Q: The target is a helix-hairpin-helix domain-containing protein from Rhizobium sp. P32RR-XVIII: MPRSSQSSMKTGQKDNRDPPVTSYLPGWVARALAANGIRRLAEAASMSDADLLKLPGIGKASVKLIRSASRKSRREHRGQTSGTTT

The starting design is a 92-residue minibinder: SQRVYDELAEEAVDIAEEILERYGEPRAAAALYRVGAALDQIAGNRDIGAMSRRRRRRRAIRALRRFIRRNRGSRRRRLVRRARRLLRRLLQ

Co-folded model of the target and the binder:
Amino acid sequence: MPRSSQSSMKTGQKDNRDPPVTSYLPGWVARALAANGIRRLAEAASMSDADLLKLPGIGKASVKLIRSASRKSRREHRGQTSGTTT
Amino acid sequence: SQRVYDELAEEAVDIAEEILERYGEPRAAAALYRVGAALDQIAGNRDIGAMSRRRRRRRAIRALRRFIRRNRGSRRRRLVRRARRLLRRLLQ
Repeated sequence: MPRSSQSSMKTGQKDNRDPPVTSYLPGWVARALAANGIRRLAEAASMSDADLLKLPGIGKASVKLIRSASRKSRREHRGQTSGTTT
Repeated sequence: SQRVYDELAEEAVDIAEEILERYGEPRAAAALYRVGAALDQIAGNRDIGAMSRRRRRRRAIRALRRFIRRNRGSRRRRLVRRARRLLRRLLQ
């Protein structure tokens, strides 16, 4: 079988493994990040506050939201699937 | 001056985050996210023109007043008080 996307990963891990910025962030933050070439939440979360603040359209509130989103994503990966929220 | 908009945007987002995390009310949180968005775009855009800044500030004020009006009698009285304080600062 293919060694890439195995079926055993259906337990919700792939849904949250590498979420895009649109999954956990308000639209305006996601758009500002995308305009700067940042499409993955993990990429944004890996940047320092100072580097994020240099991006056009990103202020301290956006930075705080990025950190909050990263924390939520990591928590959901650890042992909880997000398959029942509506 | 830009520092003030950063502070107010952060407070709006803090309120929105608490609404979402503790009460699970995405529509109420969305109003505060719109406030935060408008203010953060002022703070984060060095080249923002005076007319654009004034327009975004007005949008933030409108969204904030709507939030306060719609949530006046809710269990979240402490958060509404914070929103009123934010509005007072924004109007100065």

How does it sit?

A: Every structure and binding outcome here is a prediction, with no experiment behind it. On the binder's first helix, D6 and E10 lie against target K60, V13 meets L65, and D14 forms a salt bridge with K64. On its second, Y33, A37 and Q41 gather around target W28, while D40 hydrogen-bonds to the stretch from G59 to S62. Binder G44 and N45 bond to the backbone of target G57.

Q: The first trial is E10S+E11R+Y33R. Binder E10 touches target K60, E11 has no steady partner, and Y33 rests on P26 and W28. Does this strengthen the binder's hold?

A: No, predicted binding gets much weaker, and no reliable pose emerges. Losing an acid and adding two arginines may suit this lysine-bearing surface poorly, but the three effects cannot be separated.

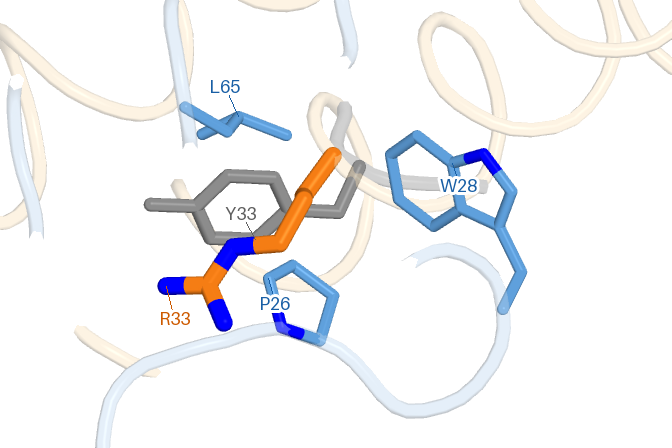
Y33R is overlaid on the earlier pose near target P26, W28 and L65, with the old side chain gray, the new one orange and target residues blue. Each close-up shows one of several predicted models, with close polar atoms joined by dashes; the text counts only contacts that most of the models share.

Q: V13, on the first helix, sits against target L65. Does V13M make this a weaker binder?

A: Yes, far weaker in the prediction, with no dependable placement. Methionine is also hydrophobic, so its extra length is the likely problem.

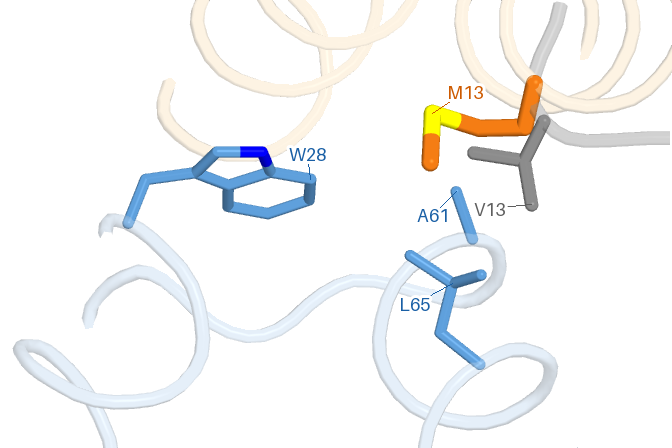
V13M is shown with target W28, A61 and L65.

Q: D40, on the second helix, hydrogen-bonds to target S62 and the backbone of G59, K60 and A61. Does the D40I variant bind less or more avidly than the starting design?

A: More avidly, as modelled, so it becomes the best design so far. The pose shifts, and I40 nestles against target V29, A61 and L65. Binder D6 gains a backbone hydrogen bond to A61 and E10 reaches K64, while the A37 contact with W28 and the G44 bond to G57 go. Covering a hydrophobic patch probably pays better than burying a charge, even a well-bonded one.

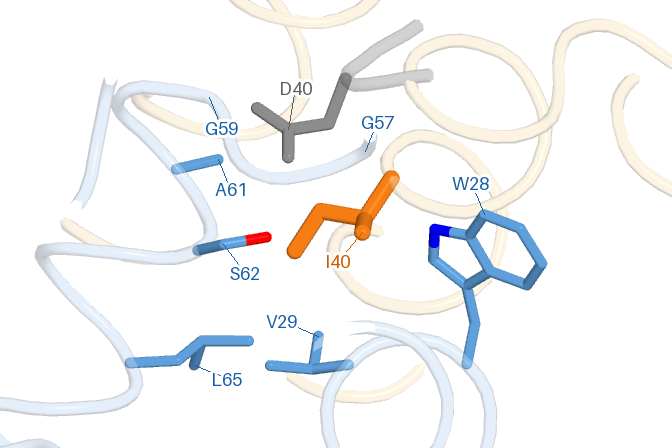
D40I is shown with target W28, V29, G57, G59, A61, S62 and L65.

Q: Binder D14 makes a salt bridge with target K64. Which better describes the D14R variant, a stronger binder than the best design so far or a weaker one?

A: A much weaker one, by prediction, and its pose is uncertain. Arginine presumably turns attraction to the lysine into repulsion.

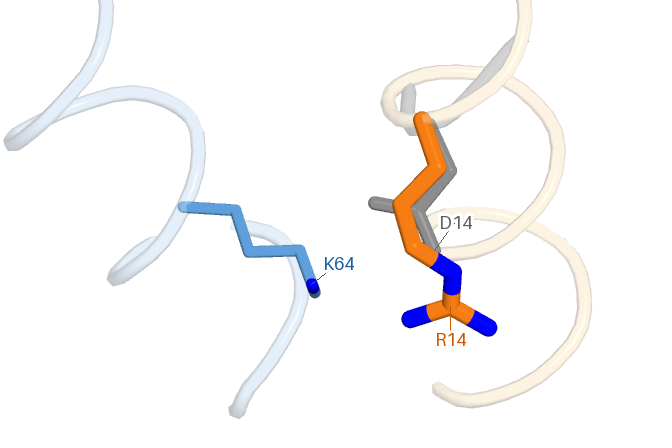
D14R is overlaid on the earlier pose beside target K64.

Q: Next is E10S+Y33R+I40D. E10 now touches target K60 and A61 and pairs with K64. Y33 lies against L65 and K72 and hydrogen-bonds to S68, and I40 covers V29, A61 and L65. Would this make binding worse or better?

A: Far worse, the prediction says. The pose moves, and D40 resumes bonding around target G59 to S62. S10 only grazes its neighbors, and R33 keeps just L65. Giving up the isoleucine likely contributes, though all three positions lose contacts.

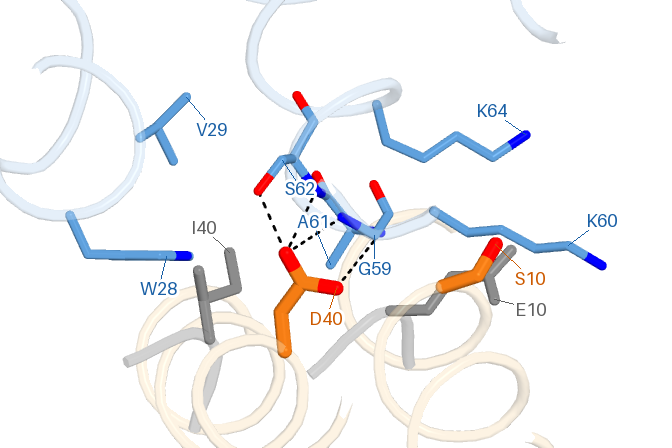
I40D and E10S are shown with target W28, V29, G59, K60, A61, S62 and K64.

Q: A9, on the first helix, only brushes target A61. Does A9D strengthen the hold?

A: No, computed binding weakens sharply, leaving no trustworthy pose. There may be too little room or water here for a carboxylate.

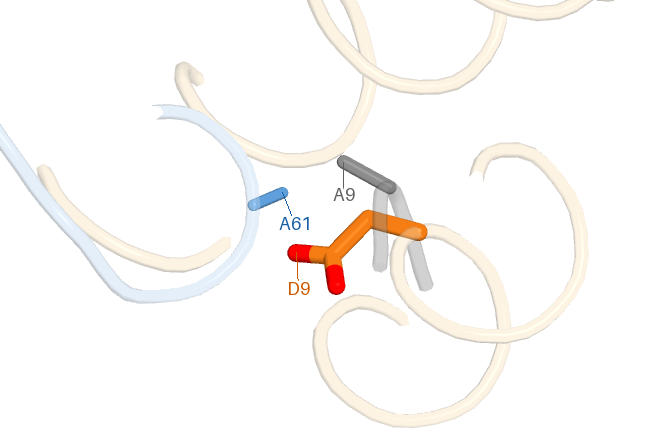
A9D is shown beside target A61.

Q: Y33 contacts target L65, S68 and K72. Does Y33R alone make the binder weaker?

A: Yes, it is predicted to be far weaker, without a settled pose. Arginine probably covers L65 less well than the ring does, and it brings positive charge near K72. This mutation could by itself explain the earlier losses that included it.

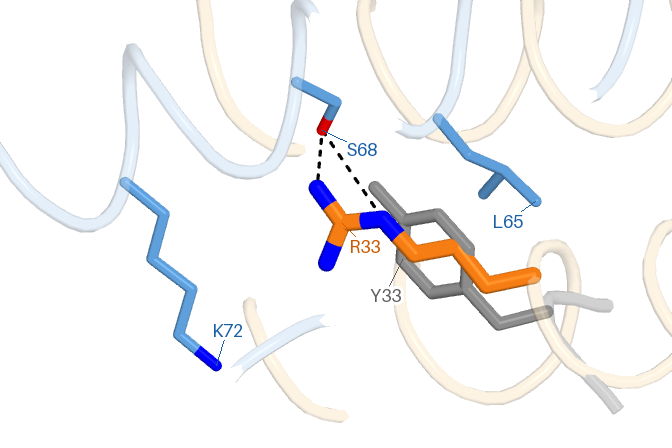
Y33R is shown with target L65, S68 and K72.

Q: N45, in the loop after the second helix, now leans on target W28. Does the N45D variant bind less or more avidly than the best design so far?

A: More avidly in the model, and N45D is carried forward with D40I. D45 still leans on W28, and binder Y33 loses its hydrogen bond to S68, so the contacts don't explain the gain. Added negative charge may suit a target rich in lysine and arginine.

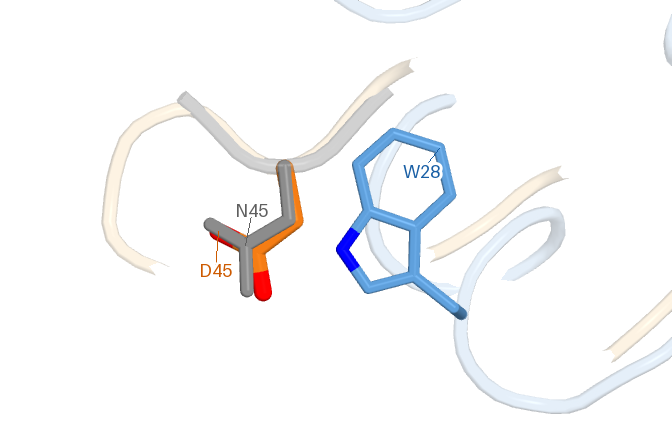
N45D is shown beside target W28.

Q: Consider A9L+I40L+Q41Y. A9 skims target A61, I40 contacts W28, V29, A61 and L65, and Q41 rests on W28. Is this a stronger binder or a weaker one?

A: A far weaker one, as computed, with no convincing pose. Two side chains grow and one changes its branching, which could crowd the interface, but none can be singled out.

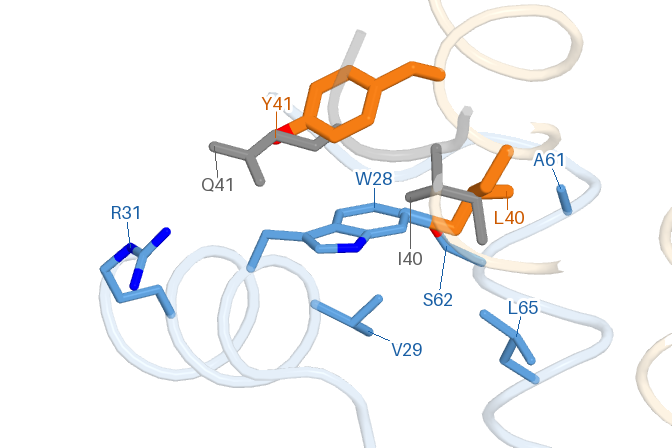
I40L and Q41Y are shown with target W28, V29, R31, A61, S62 and L65.

Q: Q41 sits on the second helix against target W28. Would Q41I alone make binding worse or better?

A: Much worse, by prediction, and the binder finds no clear placement. A branched, nonpolar side chain may fit beside the ring less well than flexible, polar glutamine. Adding hydrophobicity is evidently not enough.

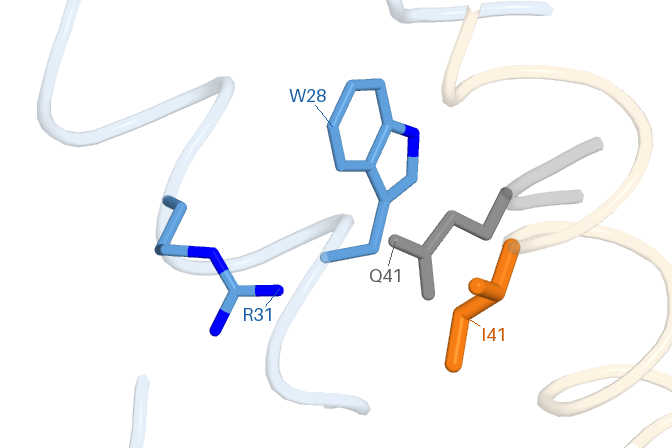
Q41I is shown with target W28 and R31.

Q: V4, early in the first helix, has no lasting target contact. Does V4L strengthen the hold?

A: No, predicted binding stays roughly where it was, and the mutation is not kept. Leucine makes no steady contact either, which likely explains the indifference.

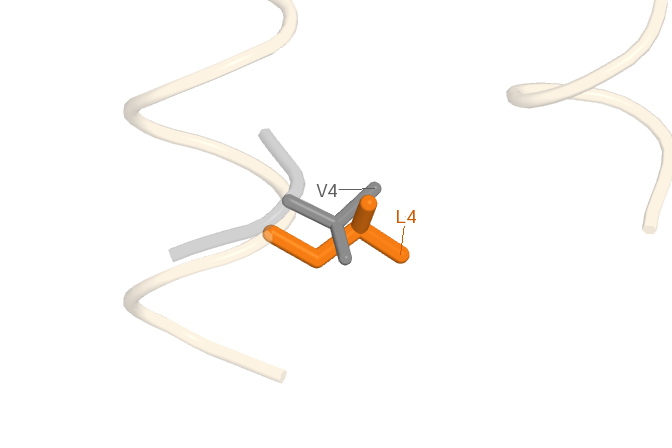
V4L is shown with no target residue close enough to draw.

Q: Now E10L+E17D+D45S. E10 lies against target K60 and A61 and pairs with K64. E17, on the first helix, hydrogen-bonds to S68 and pairs with R71, and D45 touches W28. Does this make the binder weaker?

A: Yes, the prediction is weaker. L10 keeps the same neighbors without the salt bridge, D17 keeps S68 but pairs with K64 instead of R71, and S45 stays on W28. Binder E21 picks up R71. Removing two negative charges may be the cost, though no mutation is isolated.

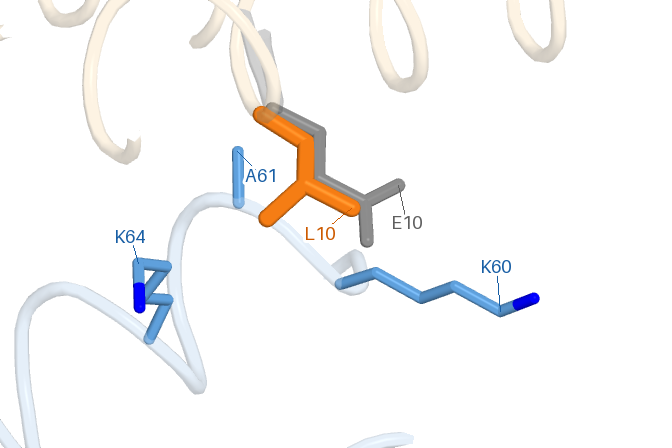
E10L is shown with target K60, A61 and K64.

Q: In E10V+E17D+R34A, E10 again starts against target K60, A61 and K64, and E17 against S68 and R71. R34, on the second helix, has no steady partner. Does this variant bind less or more avidly?

A: More avidly, as predicted, and all three mutations join the best design so far. V10 touches the same three residues, D17 holds both S68 and R71, and binder E21 adds a salt bridge to R71. A34 stays out of steady contact. The E10 salt bridge is therefore dispensable in this combination. Compact packing and one less arginine may both help, but the credit cannot be divided.

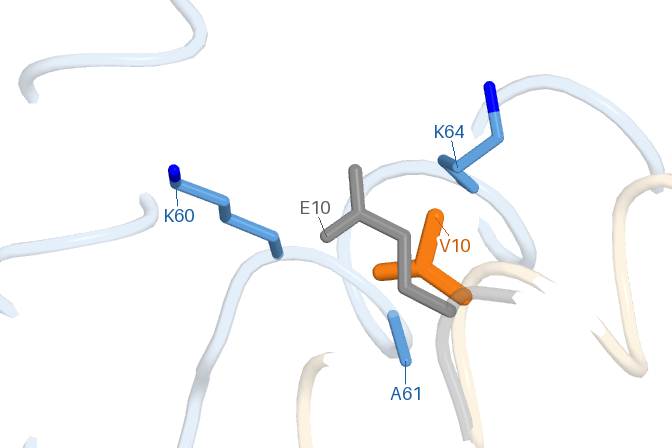
E10V is shown with target K60, A61 and K64.

Q: Take V10D+Y33L+D45N. V10 meets target K60, A61 and K64, Y33 meets L65, and D45 meets W28. Is the variant a stronger binder or a weaker one?

A: A much weaker one in the model, lacking a reliable pose. It reverses the favorable N45D, removes the aromatic ring and sets a short acid beside A61. Any of these could contribute.

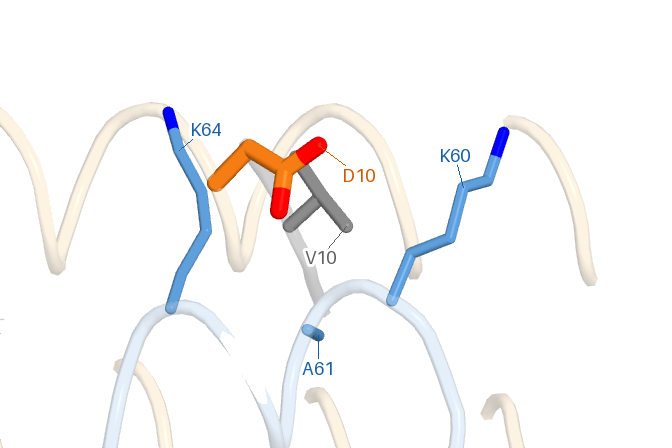
V10D is shown with target K60, A61 and K64.

Q: Binder R3, at the start of the first helix, is near the like charge of target K60. Would R3E make binding worse or better?

A: Neither, as computed, so R3 stays. E3 finds no steady partner, suggesting that this position is too peripheral for its charge to matter much.

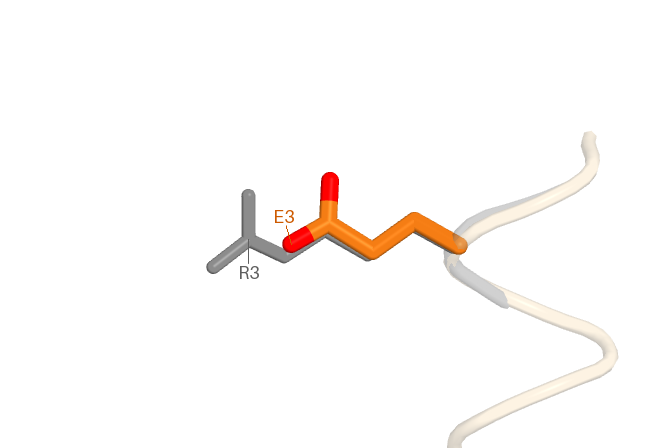
R3E is shown with no target residue near enough to draw.

Q: R46, in the binder's loop, makes no lasting target contact. Does R46V strengthen the hold?

A: No, predicted binding becomes far weaker, and the pose is in doubt. Target contacts offer no explanation. Valine might distort the loop that positions D45.

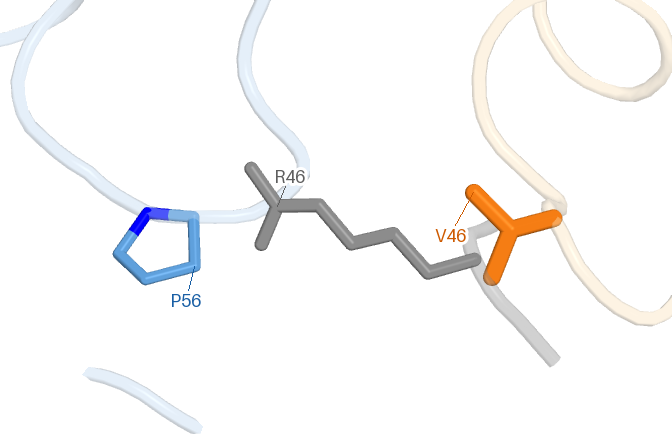
R46V is shown near target P56.

Q: Next is V10A+A50P+R56L. V10 touches target K60, A61 and K64, while binder A50 and R56, on the third helix, have no steady target contact. Does this make the binder weaker?

A: No, it is predicted to be stronger, and all three mutations are kept. A10 retains A61 and K64 but lets go of K60, and the binder's P50 and L56 remain off the interface. The contacts don't account for the gain. A closer fit, a stiffer helix start or less positive charge are all possible.

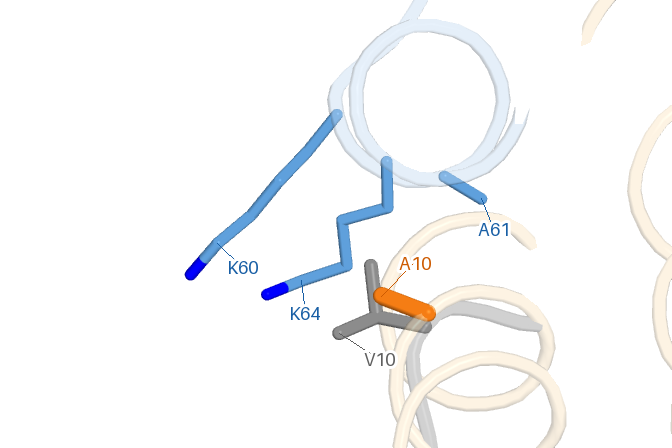
V10A is shown with target K60, A61 and K64.

Q: D45 rests on target W28. Does the D45E variant bind less or more avidly than the best design so far?

A: About equally avidly, by prediction, so D45 stays. Glutamate also rests on W28, which fits the idea that charge matters more than length here.

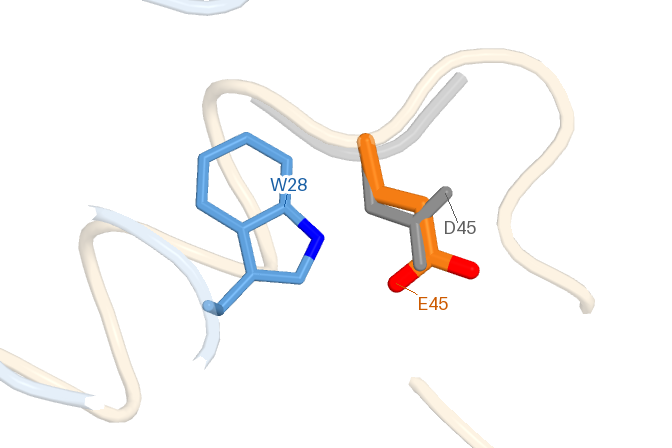
D45E is shown beside target W28.

Q: Which design is best overall?

A: The one carrying E10A+E17D+R34A+D40I+N45D+A50P+R56L. It is predicted to bind far better than the start, with a confidently modelled interface.

Its sequence is: SQRVYDELAAEAVDIADEILERYGEPRAAAALYAVGAALIQIAGDRDIGPMSRRRLRRRAIRALRRFIRRNRGSRRRRLVRRARRLLRRLLQ

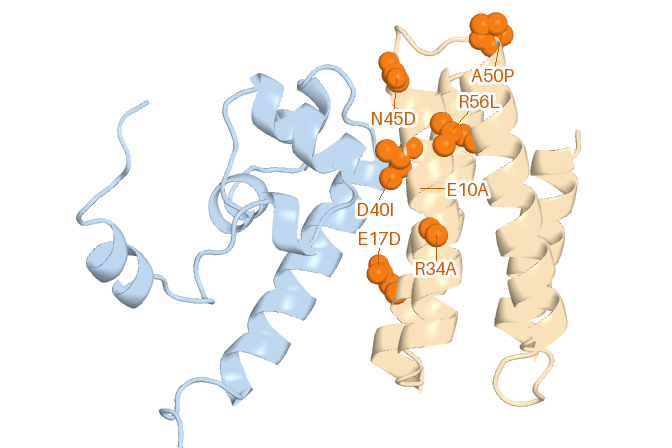
The final complex has the target in pale blue and the binder in pale orange, with side chains that differ from the start as orange spheres.

Q: What does this target want from a binder?

A: The predictions favor a closely fitted hydrophobic center bordered by acids. Binder I40 covers target W28, V29, A61 and L65, supported by compact V13 and aromatic Y33 on L65 and by A37 on P26. Target W28 is also met by glutamine at binder position 41 and an acid, short or long, at 45. Alanine or valine at 10 appears in the best-performing combinations.

Along the first helix, the predictions favor acids facing the target's polar groups: D6 at the backbone of K60 and A61, D14 at K64, D17 at S68 and R71, and E21 at R71.

They disfavor arginine at binder positions 14 and 33, aspartate at 9 and 40, methionine at 13 and isoleucine at 41. Positions 3 and 4 tolerate the mutations tried, but valine at 46 is predicted to be costly, so a residue without steady target contacts is not always free to change.